User: The target is a G domain-containing protein from Pseudorhodoferax sp. Leaf265, and the sequence may be one domain of it. The binder is a minibinder of 89 residues.
Target sequence: MKTVLALSGSSNRGKSTTLNLVIDLLKAAYPHAQVEERRYKVDRTFVLVIDGRKVGVETQGDPASRLPTSLKRFVDAGCEVIVCACRSYGATTQSVEDLATRDYAIQWFAKDRSDHVADQARDNADVAKRIFEAVHRALDE
Starting binder sequence: MSDDLSPEEKEELKEEFKDWAVEQYGDDPEELRELLREPDEDVPGDALAAAYVLARLGEIAEEELAAVREREANSGNPDVRIIAALLSQ

Predicted structure:
Amino acid sequence: MKTVLALSGSSNRGKSTTLNLVIDLLKAAYPHAQVEERRYKVDRTFVLVIDGRKVGVETQGDPASRLPTSLKRFVDAGCEVIVCACRSYGATTQSVEDLATRDYAIQWFAKDRSDHVADQARDNADVAKRIFEAVHRALDE
Amino acid sequence: MSDDLSPEEKEELKEEFKDWAVEQYGDDPEELRELLREPDEDVPGDALAAAYVLARLGEIAEEELAAVREREANSGNPDVRIIAALLSQ
């Protein structure tokens, strides 16, 4: 079953960091898998290939960003699992919702701004672990 | 469906766009001008963001900035359209 794991939130800081942690976890878990990665200043577009099965991750979910293009590319490449970030409304959210018409089951994760900067890193790591575990479950099915 | 956003939500999109542009784009005017001339077709907001950062640096004429914003108000991307319109006010 194809799955999209979408991290939505109201504010910018933390979503990119969280999904970059997911990428790091995936690379550590599959150290011999083929990686296709394009790096930007703070974000990455990433594909992991495990025995011909593909996981796509786009860390950028800001308005006007490349998210819609990345999602299209992941679908066209045959990614079974897609991980992305988006807003709670607007074009990025619609791009994720449109994946349901391509037979993706959507699993939503929420990320709100932490009230305290000291808690932000822990919150990012907790959400990243939950998303990473969801990728594992989707691949085992 | 872009017309369904509240005025507050539209303002939030604009502010997040500004933060994104400053965070993602460098501060080299010549690189930004090159982006403005040949934006990445995969990034709907590329031209609008380059123009915004150039404006922050004082490195774009007001007439050129207005022309970019007017063009981007007709973007195929609903968020880009909303943001460009708000920036033109």
How does the starting design sit on the target?

Expert: No laboratory measurements enter this discussion; the structures and every effect on binding are computational predictions. In the model, the binder's first helix does most of the work. Its Leu13 lies against target Pro63 and Tyr89, Glu16 forms a salt bridge with target Arg87, Trp20 covers target Gln60, Asp62, Ala64 and Ser65, and Gln24 hydrogen-bonds to target Asp43. In a loop, binder Asp42 pairs with target Arg73. Near the start of the fifth helix, Pro78 touches target Ala91, while the Asp79 side chain hydrogen-bonds to that residue's backbone. This design is the first running best.

User: Trial 1 is p.Pro44Ser, in the loop after Asp42. What does it do?

Expert: The mutation is computed to be unfavorable, so the running best stays. Pro44 only grazes target Ala64, Ser65 and Arg66, and with Ser44 the model no longer gives a dependable placement. One possible reason is that serine is more flexible than proline and holds this loop less firmly.

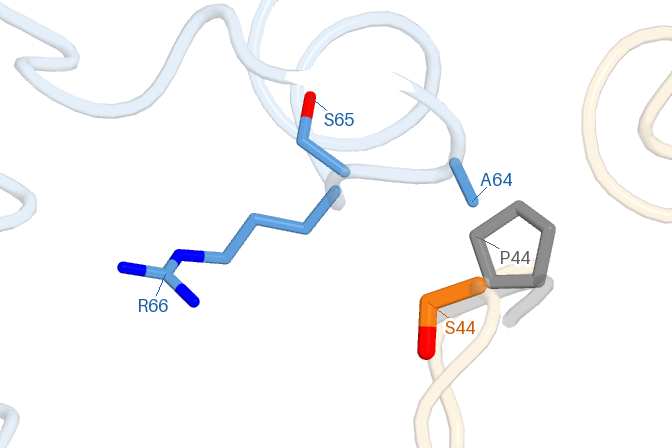
Close-up of p.Pro44Ser near target Ala64, Ser65 and Arg66, with the old side chain gray, the new one orange and the target's residues blue. Throughout, dashed lines are the polar contacts of just the one model drawn; a bond that most other predictions lack is treated as absent in the text.

User: Trial 2 combines p.Glu9Ile in the first helix with p.Val80Ala in the fifth. How does the pair fare?

Expert: The pair is predicted to bind worse than the running best, and neither mutation is kept. Glu9 rests against target Tyr89 and Val80 against target Ala64; the double variant has no reliable pose. Ile9 gives up a charge and Ala80 gives up bulk, but the trial cannot say which change matters more.

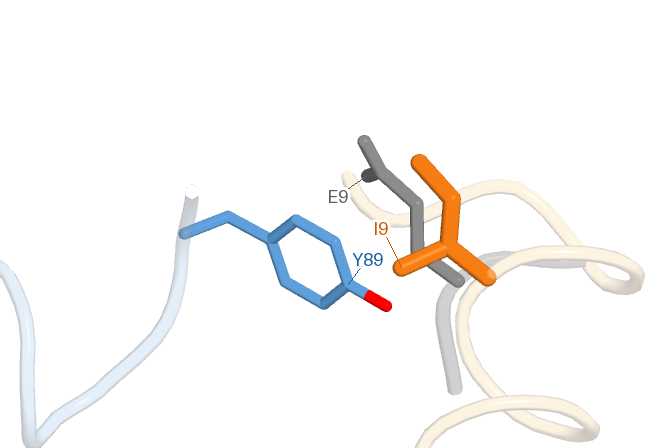
Close-up of p.Glu9Ile beside target Tyr89, with the variant laid onto the earlier design's pose.

User: Trial 3 is p.Asn77Asp, in the loop just before the fifth helix. What changes?

Expert: Almost nothing: the mutation is expected to leave binding about level with the running best, which is retained. Asn77 lightly touches target Pro68 and Ala91, and Asp77 does the same. The two side chains are similar in size, and the added negative charge finds no new partner in the model.

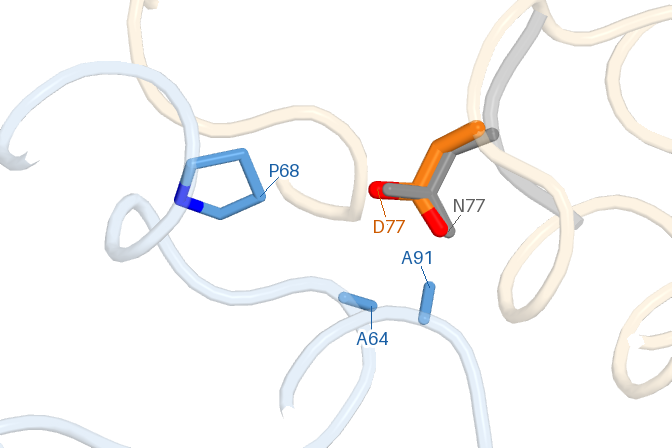
Close-up of p.Asn77Asp near target Ala64, Pro68 and Ala91.

User: Trial 4 brings p.Gln24Thr in the first helix together with p.Val80Ile in the fifth. What is the outcome?

Expert: The modelled interface deteriorates, and the running best is unchanged. Gln24 had a hydrogen bond to target Asp43 and Val80 had its contact with target Ala64, but the variant's placement is too uncertain to show what replaces them. Thr24 is shorter and may reach Asp43 less easily, though Ile80 could equally be responsible.

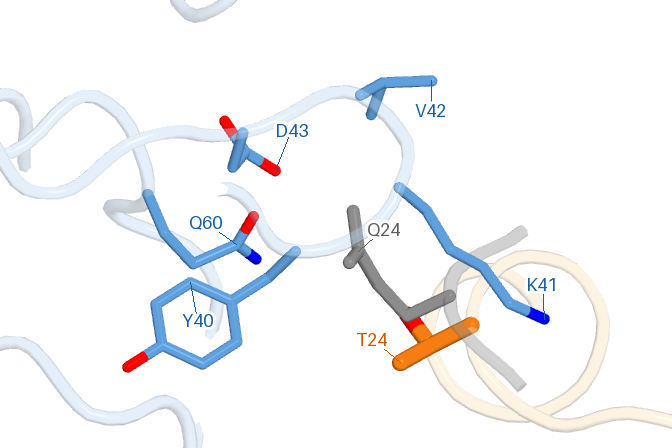
Close-up of p.Gln24Thr near target Tyr40, Lys41, Val42, Asp43 and Gln60.

User: Trial 5 tests another residue at that helix position, p.Gln24Tyr, along with p.Pro78Glu at the fifth helix. How does it compare?

Expert: This pair is predicted to bind better, so Tyr24 and Glu78 both carry forward in a new running best. Tyr24 keeps the hydrogen bond to target Asp43 and also lies against target Lys41, Asp43 and Gln60. Glu78 touches target Ala91 more lightly than Pro78 did. The broad aromatic ring plausibly helps by covering more of the target, but the pair alone does not divide the credit.

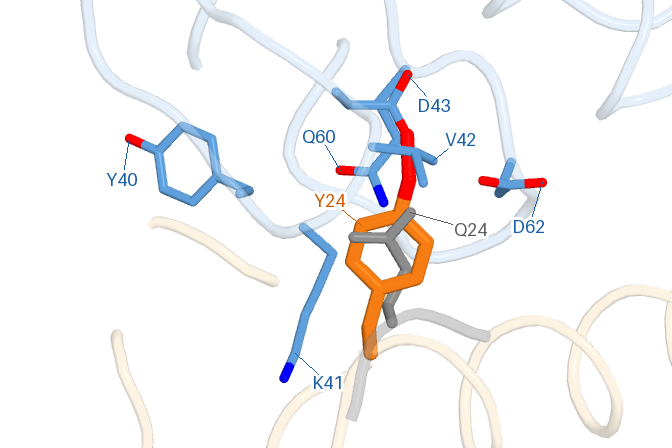
Close-up of p.Gln24Tyr near target Tyr40, Lys41, Val42, Asp43, Gln60 and Asp62.

User: Trial 6 puts p.Phe17Arg in the first helix and p.Glu78Gln in the fifth. What follows?

Expert: The variant is expected to be a weaker binder than the running best, and both mutations are dropped. Phe17 makes a slight contact with target Ala64, whereas Arg17 has no lasting one. Gln78 still only brushes the target, at Gly90 and Ala91. Elsewhere, binder Glu12 loses its salt bridge with target Arg87 and its hydrogen bond to target Tyr89. A positive charge at 17 may suit this arginine-bearing surface poorly, but the two mutations are not separated.

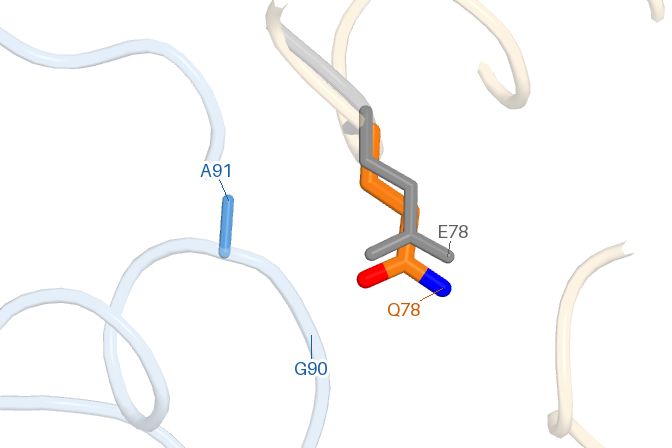
Close-up of p.Glu78Gln near target Gly90 and Ala91.

User: Trial 7 is p.Asp79Lys, in the fifth helix. How does the model respond?

Expert: The mutation is computed to be strongly unfavorable, and Asp79 stays. That residue touches target Pro63, Gly90 and Ala91, and its side chain hydrogen-bonds to the backbone of Ala91. Lys79 leaves no trustworthy pose. Lysine is longer and carries the opposite charge, so it probably cannot take over aspartate's role.

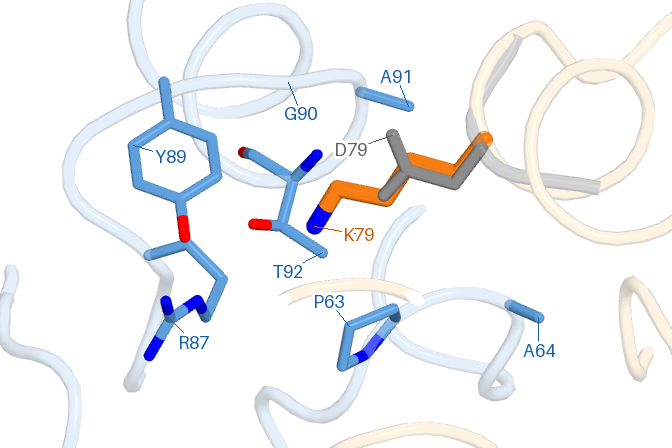
Close-up of p.Asp79Lys near target Pro63, Ala64, Arg87, Tyr89, Gly90, Ala91 and Thr92, with the variant laid onto the earlier design's pose.

User: Trial 8 is p.Tyr24Gln alone, with Glu78 left in place. What does that show?

Expert: Binding is predicted to be worse, so Tyr24 remains. Gln24 keeps the hydrogen bond to target Asp43 but loses the packing on Lys41, Asp43 and Gln60; a new hydrogen bond from binder Trp20 to target Gln60 does not make up the difference. This isolates position 24 and suggests that tyrosine's aromatic surface matters beyond the hydrogen bond.

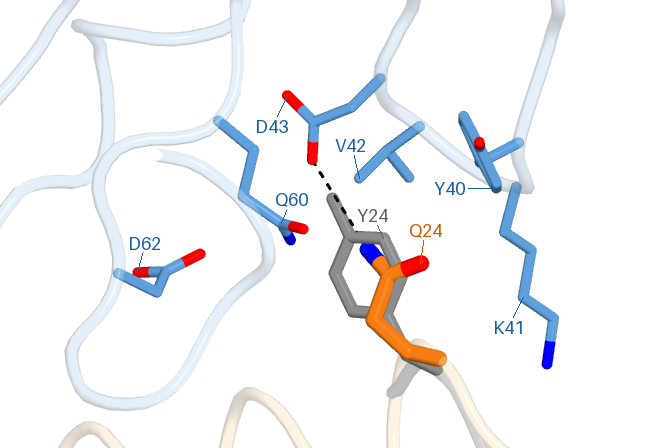
Close-up of p.Tyr24Gln near target Tyr40, Lys41, Val42, Asp43, Gln60 and Asp62.

User: Trial 9 is p.Asp40Glu, in the loop before Asp42. Does the extra length matter?

Expert: It is computed to be unfavorable, and the running best keeps Asp40. Asp40 forms a salt bridge with target Arg66; Glu40 has the same charge but makes no steady contact here. The longer side chain may fit this spot less well.

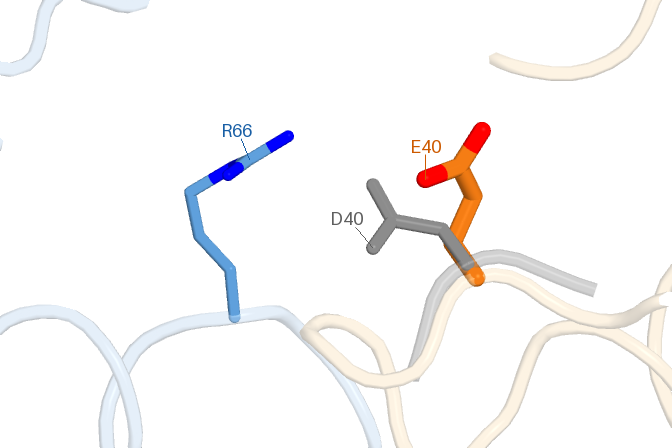
Close-up of p.Asp40Glu near target Arg66.

User: Trial 10 repeats p.Asp40Glu and adds p.Glu78His. What happens with both?

Expert: The modelled interface deteriorates again relative to the running best, and neither mutation is adopted. This time Glu40 does keep the salt bridge with target Arg66, and His78 lightly meets target Gly90 and Ala91. A lost salt bridge therefore cannot explain this result, and the listed contacts offer no clear alternative.

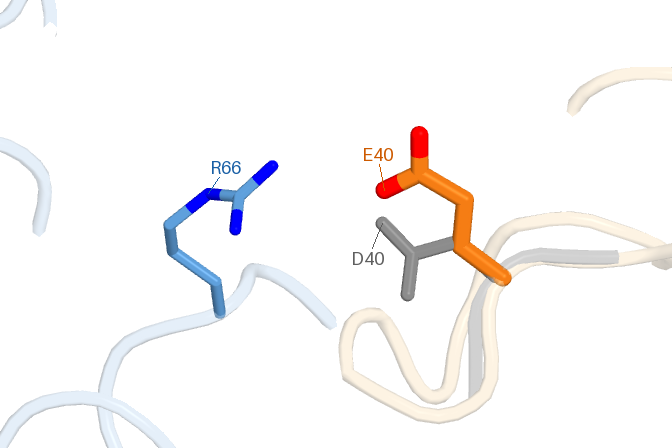
Close-up of p.Asp40Glu near target Arg66, from the variant that also carries p.Glu78His.

User: Trial 11 is p.Glu16Tyr, in the middle of the first helix. Is an aromatic residue useful there?

Expert: Not by this prediction: the variant is expected to be a weaker binder, and Glu16 stays. Glu16 touches target Pro63 and has a salt bridge with target Arg87. Tyr16 instead hydrogen-bonds to target Asp62 and lies on Asp62 and Pro63. Several new polar contacts appear nearby, including a salt bridge between binder Glu23 and target Arg13, yet they do not compensate. Losing the negative charge opposite Arg87 is a likely reason.

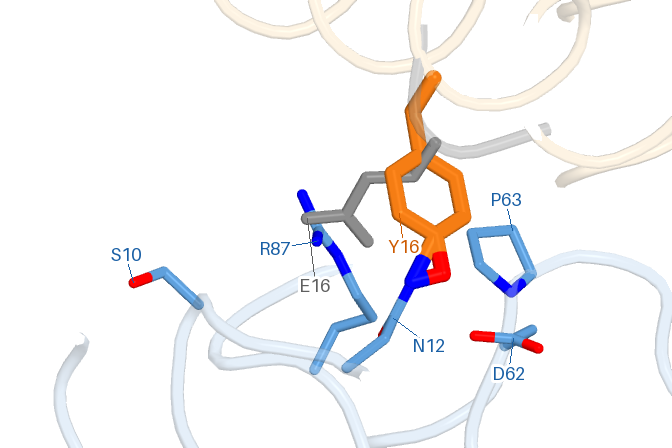
Close-up of p.Glu16Tyr near target Ser10, Asn12, Asp62, Pro63 and Arg87.

User: Trial 12 is p.Ser2Tyr, close to the binder's start. What does the larger side chain do?

Expert: Predicted binding is essentially unchanged, and the running best keeps Ser2. Neither Ser2 nor Tyr2 has a steady contact with the target, which fits the neutral result: added aromatic surface has little to offer where it meets nothing.

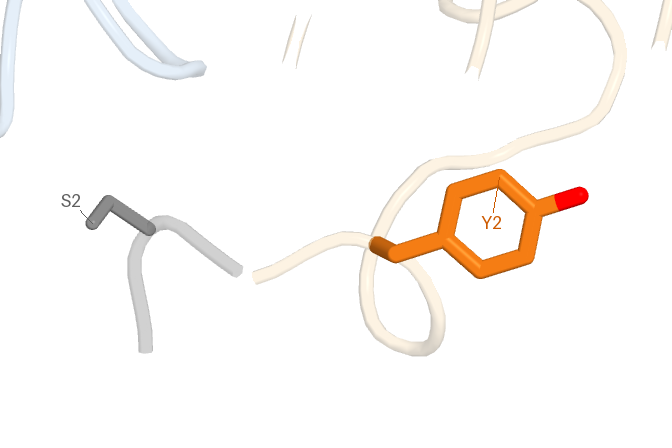
Close-up of p.Ser2Tyr, with the old binder laid onto the new pose and no target residue close enough to be drawn.

User: Trial 13 returns to the fifth helix with p.Asp79Asn, a much closer match in size. How does it do?

Expert: It is predicted to bind far worse than the running best, so Asp79 is retained. Asparagine is nearly the same size and still polar, yet the model again gives no pose to rely on. Since the main difference is the missing negative charge, that charge seems to matter here, although the contacts with target Pro63, Gly90 and Ala91 do not show exactly how.

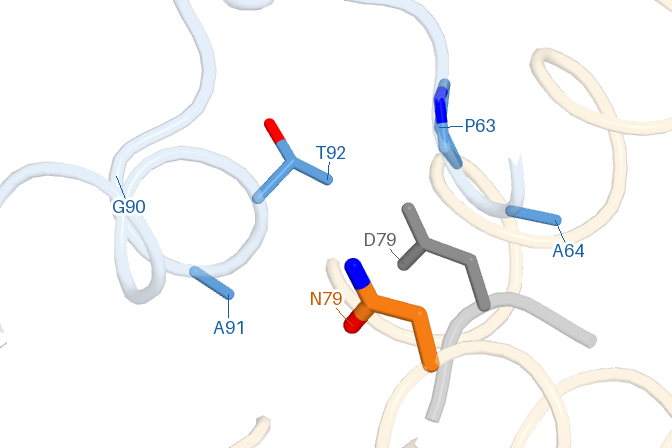
Close-up of p.Asp79Asn near target Pro63, Ala64, Gly90, Ala91 and Thr92.

User: Trial 14 is p.Leu13Thr, in the first helix. What does swapping a greasy side chain for a small polar one do?

Expert: The modelled interface improves by a large margin, and Thr13 joins the running best. Leu13 lay against target Pro63 and Tyr89; Thr13 keeps Pro63, shifts to Arg87 and hydrogen-bonds to it. Binder Glu12 gives up its own salt bridge with Arg87, so the gain comes with a rearrangement. A polar side chain probably suits the charged arginine better than leucine does.

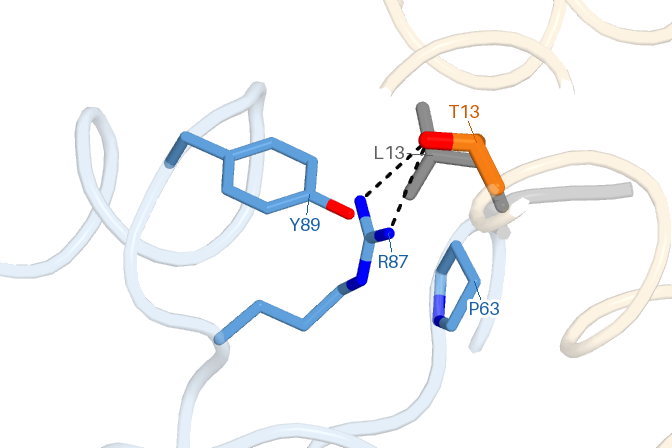
Close-up of p.Leu13Thr near target Pro63, Arg87 and Tyr89.

User: Trial 15 pairs p.Glu78Leu with p.Asp79Tyr in the fifth helix. What is predicted?

Expert: The pair is computed to be strongly unfavorable, and the running best keeps Glu78 and Asp79. Asp79's hydrogen bond to the backbone of target Ala91 is no longer dependably modelled, nor is the rest of the pose. Bulky, uncharged Tyr79 is a plausible culprit, but Leu78 changes alongside it.

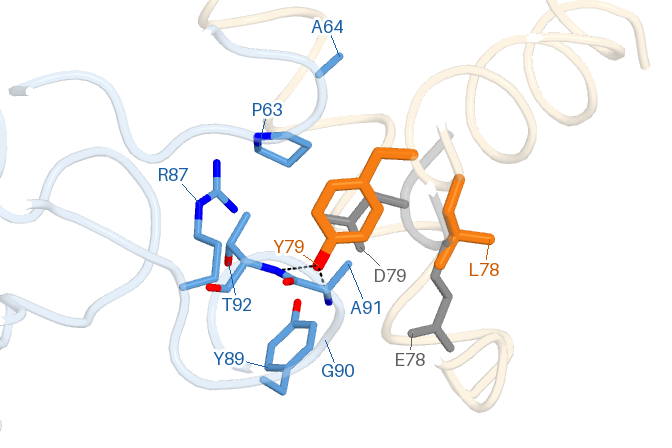
Close-up of p.Asp79Tyr and p.Glu78Leu near target Pro63, Ala64, Arg87, Tyr89, Gly90, Ala91 and Thr92.

User: Trial 16 is p.Asp46Glu, in the third helix. What does this same-charge change do?

Expert: It is predicted to bind better, and Glu46 is carried forward in the running best. Neither Asp46 nor Glu46 steadily touches the target. Nearby, the binder's Trp20 side chain gains a hydrogen bond to the backbone of target Pro63 while losing contact with Ala64. Any effect is presumably indirect, and the contacts do not establish its cause.

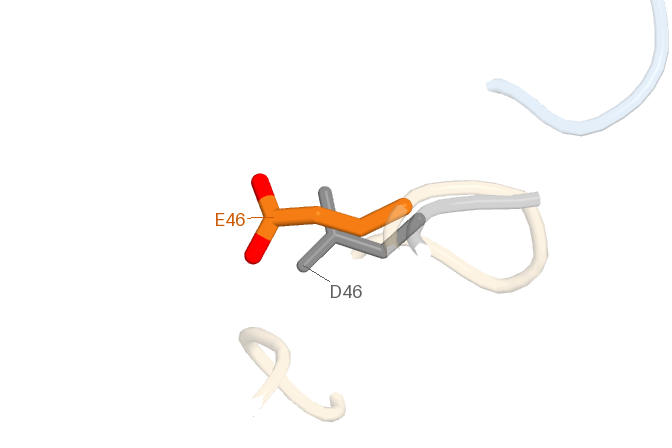
Close-up of p.Asp46Glu, with no target residue close enough to be drawn.

User: Trial 17 tries p.Tyr24Gln again, now with Thr13 and Glu46 present. Does the new background change the answer?

Expert: The direction is the same but the drop is larger: the variant is expected to be a far weaker binder, and Tyr24 stays. Tyr24 now covers target Tyr40, Lys41, Asp43 and Gln60 and hydrogen-bonds to Asp43. Gln24 only skims Tyr40, Lys41 and Gln60, and this time the Asp43 hydrogen bond is lost too. Glutamine's smaller, non-aromatic surface is again the likely weakness.

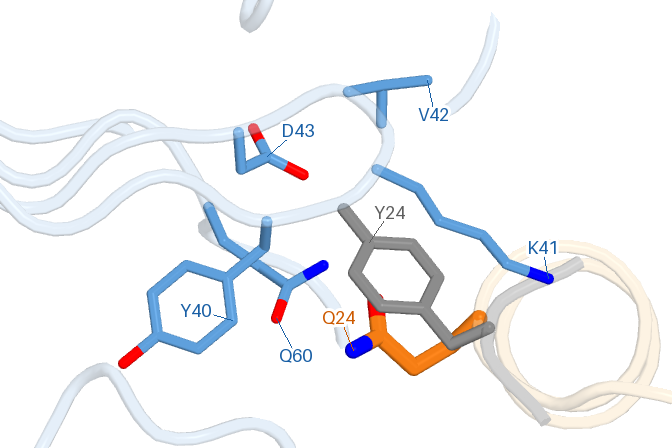
Close-up of p.Tyr24Gln near target Tyr40, Lys41, Val42, Asp43 and Gln60.

User: Trial 18 is p.Glu41Ala, in the loop beside Asp42. What does removing that charge do?

Expert: Very little: predicted binding stays about the same, and the running best keeps Glu41. Glu41 makes only a passing contact with target Thr69, and Ala41 makes none. With so little contact to lose, a neutral result is unsurprising.

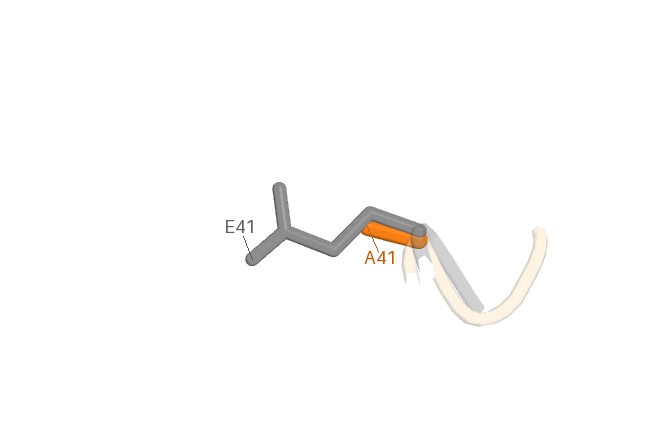
Close-up of p.Glu41Ala, with no target residue close enough to be drawn.

User: Trial 19 is p.Thr13Leu, restoring the original residue in the current background. How does it compare?

Expert: The mutation is predicted to bind far worse, so Thr13 remains. Leu13 returns to target Pro63 and Tyr89 and loses the hydrogen bond to Arg87. Binder Glu12 regains its salt bridge with Arg87, but that does not offset the loss. The reversal supports the inference that a polar residue suits position 13.

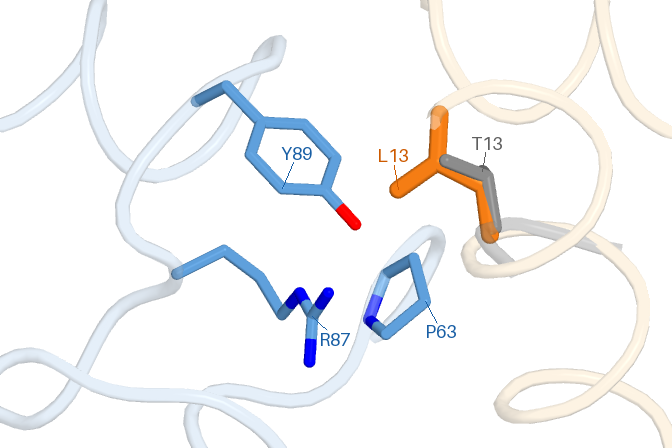
Close-up of p.Thr13Leu near target Pro63, Arg87 and Tyr89.

User: Which design is the overall best, and what does this target want from a binder?

Expert: The overall best is the running best from trial 16, carrying p.Leu13Thr, p.Gln24Tyr, p.Asp46Glu and p.Pro78Glu. It is expected to be a far stronger binder than the starting design.
Final binder sequence: MSDDLSPEEKEETKEEFKDWAVEYYGDDPEELRELLREPDEDVPGEALAAAYVLARLGEIAEEELAAVREREANSGNEDVRIIAALLSQ

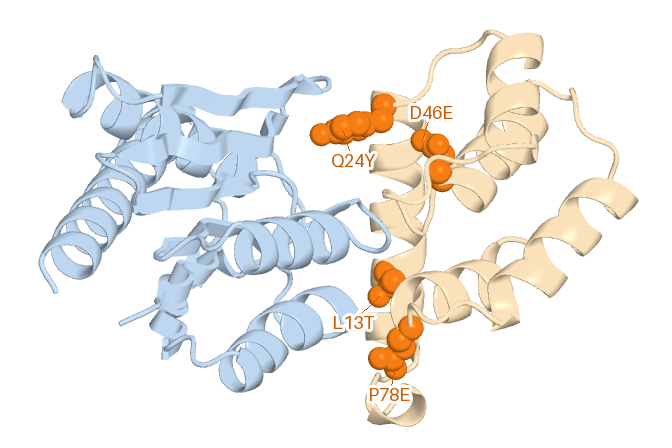
The whole final complex, with the target pale blue, the binder pale orange and the side chains that differ from the start shown as orange spheres.

User: What should a designer take from it?

Expert: The predictions favor a first helix that matches its neighbors closely. Position 13 wants a small polar side chain beside target Arg87, not leucine. Position 16 wants a negative charge facing that same arginine; tyrosine is predicted to be worse. Position 24 wants a broad aromatic that can also hydrogen-bond, since tyrosine outdoes glutamine in both backgrounds tested.

In the fifth helix, Asp79 is the residue to protect. Lysine and asparagine each cost a great deal in the predictions, as did tyrosine when paired with a change at 78. Glu78 is less certain, because it arrived with Tyr24 and was never tested alone.

In the loop, the predictions favor keeping Pro44 and Asp40, though the Arg66 salt bridge does not fully account for Asp40. Asp42, which pairs with target Arg73, and Trp20, which lies on target Asp62 and Ser65, look important in the model but were never mutated. Changes at Glu9, Phe17 and Val80 came only in unfavorable pairs, so their separate roles remain open.

Positions 2, 41 and 77 tolerate the changes tried, and little is gained there. Glu46 is a reminder that a residue away from the target can still shift the prediction for reasons the contacts do not reveal. The main things to avoid are losing the negative charge at 16 or 79, and giving up the aromatic surface at 24.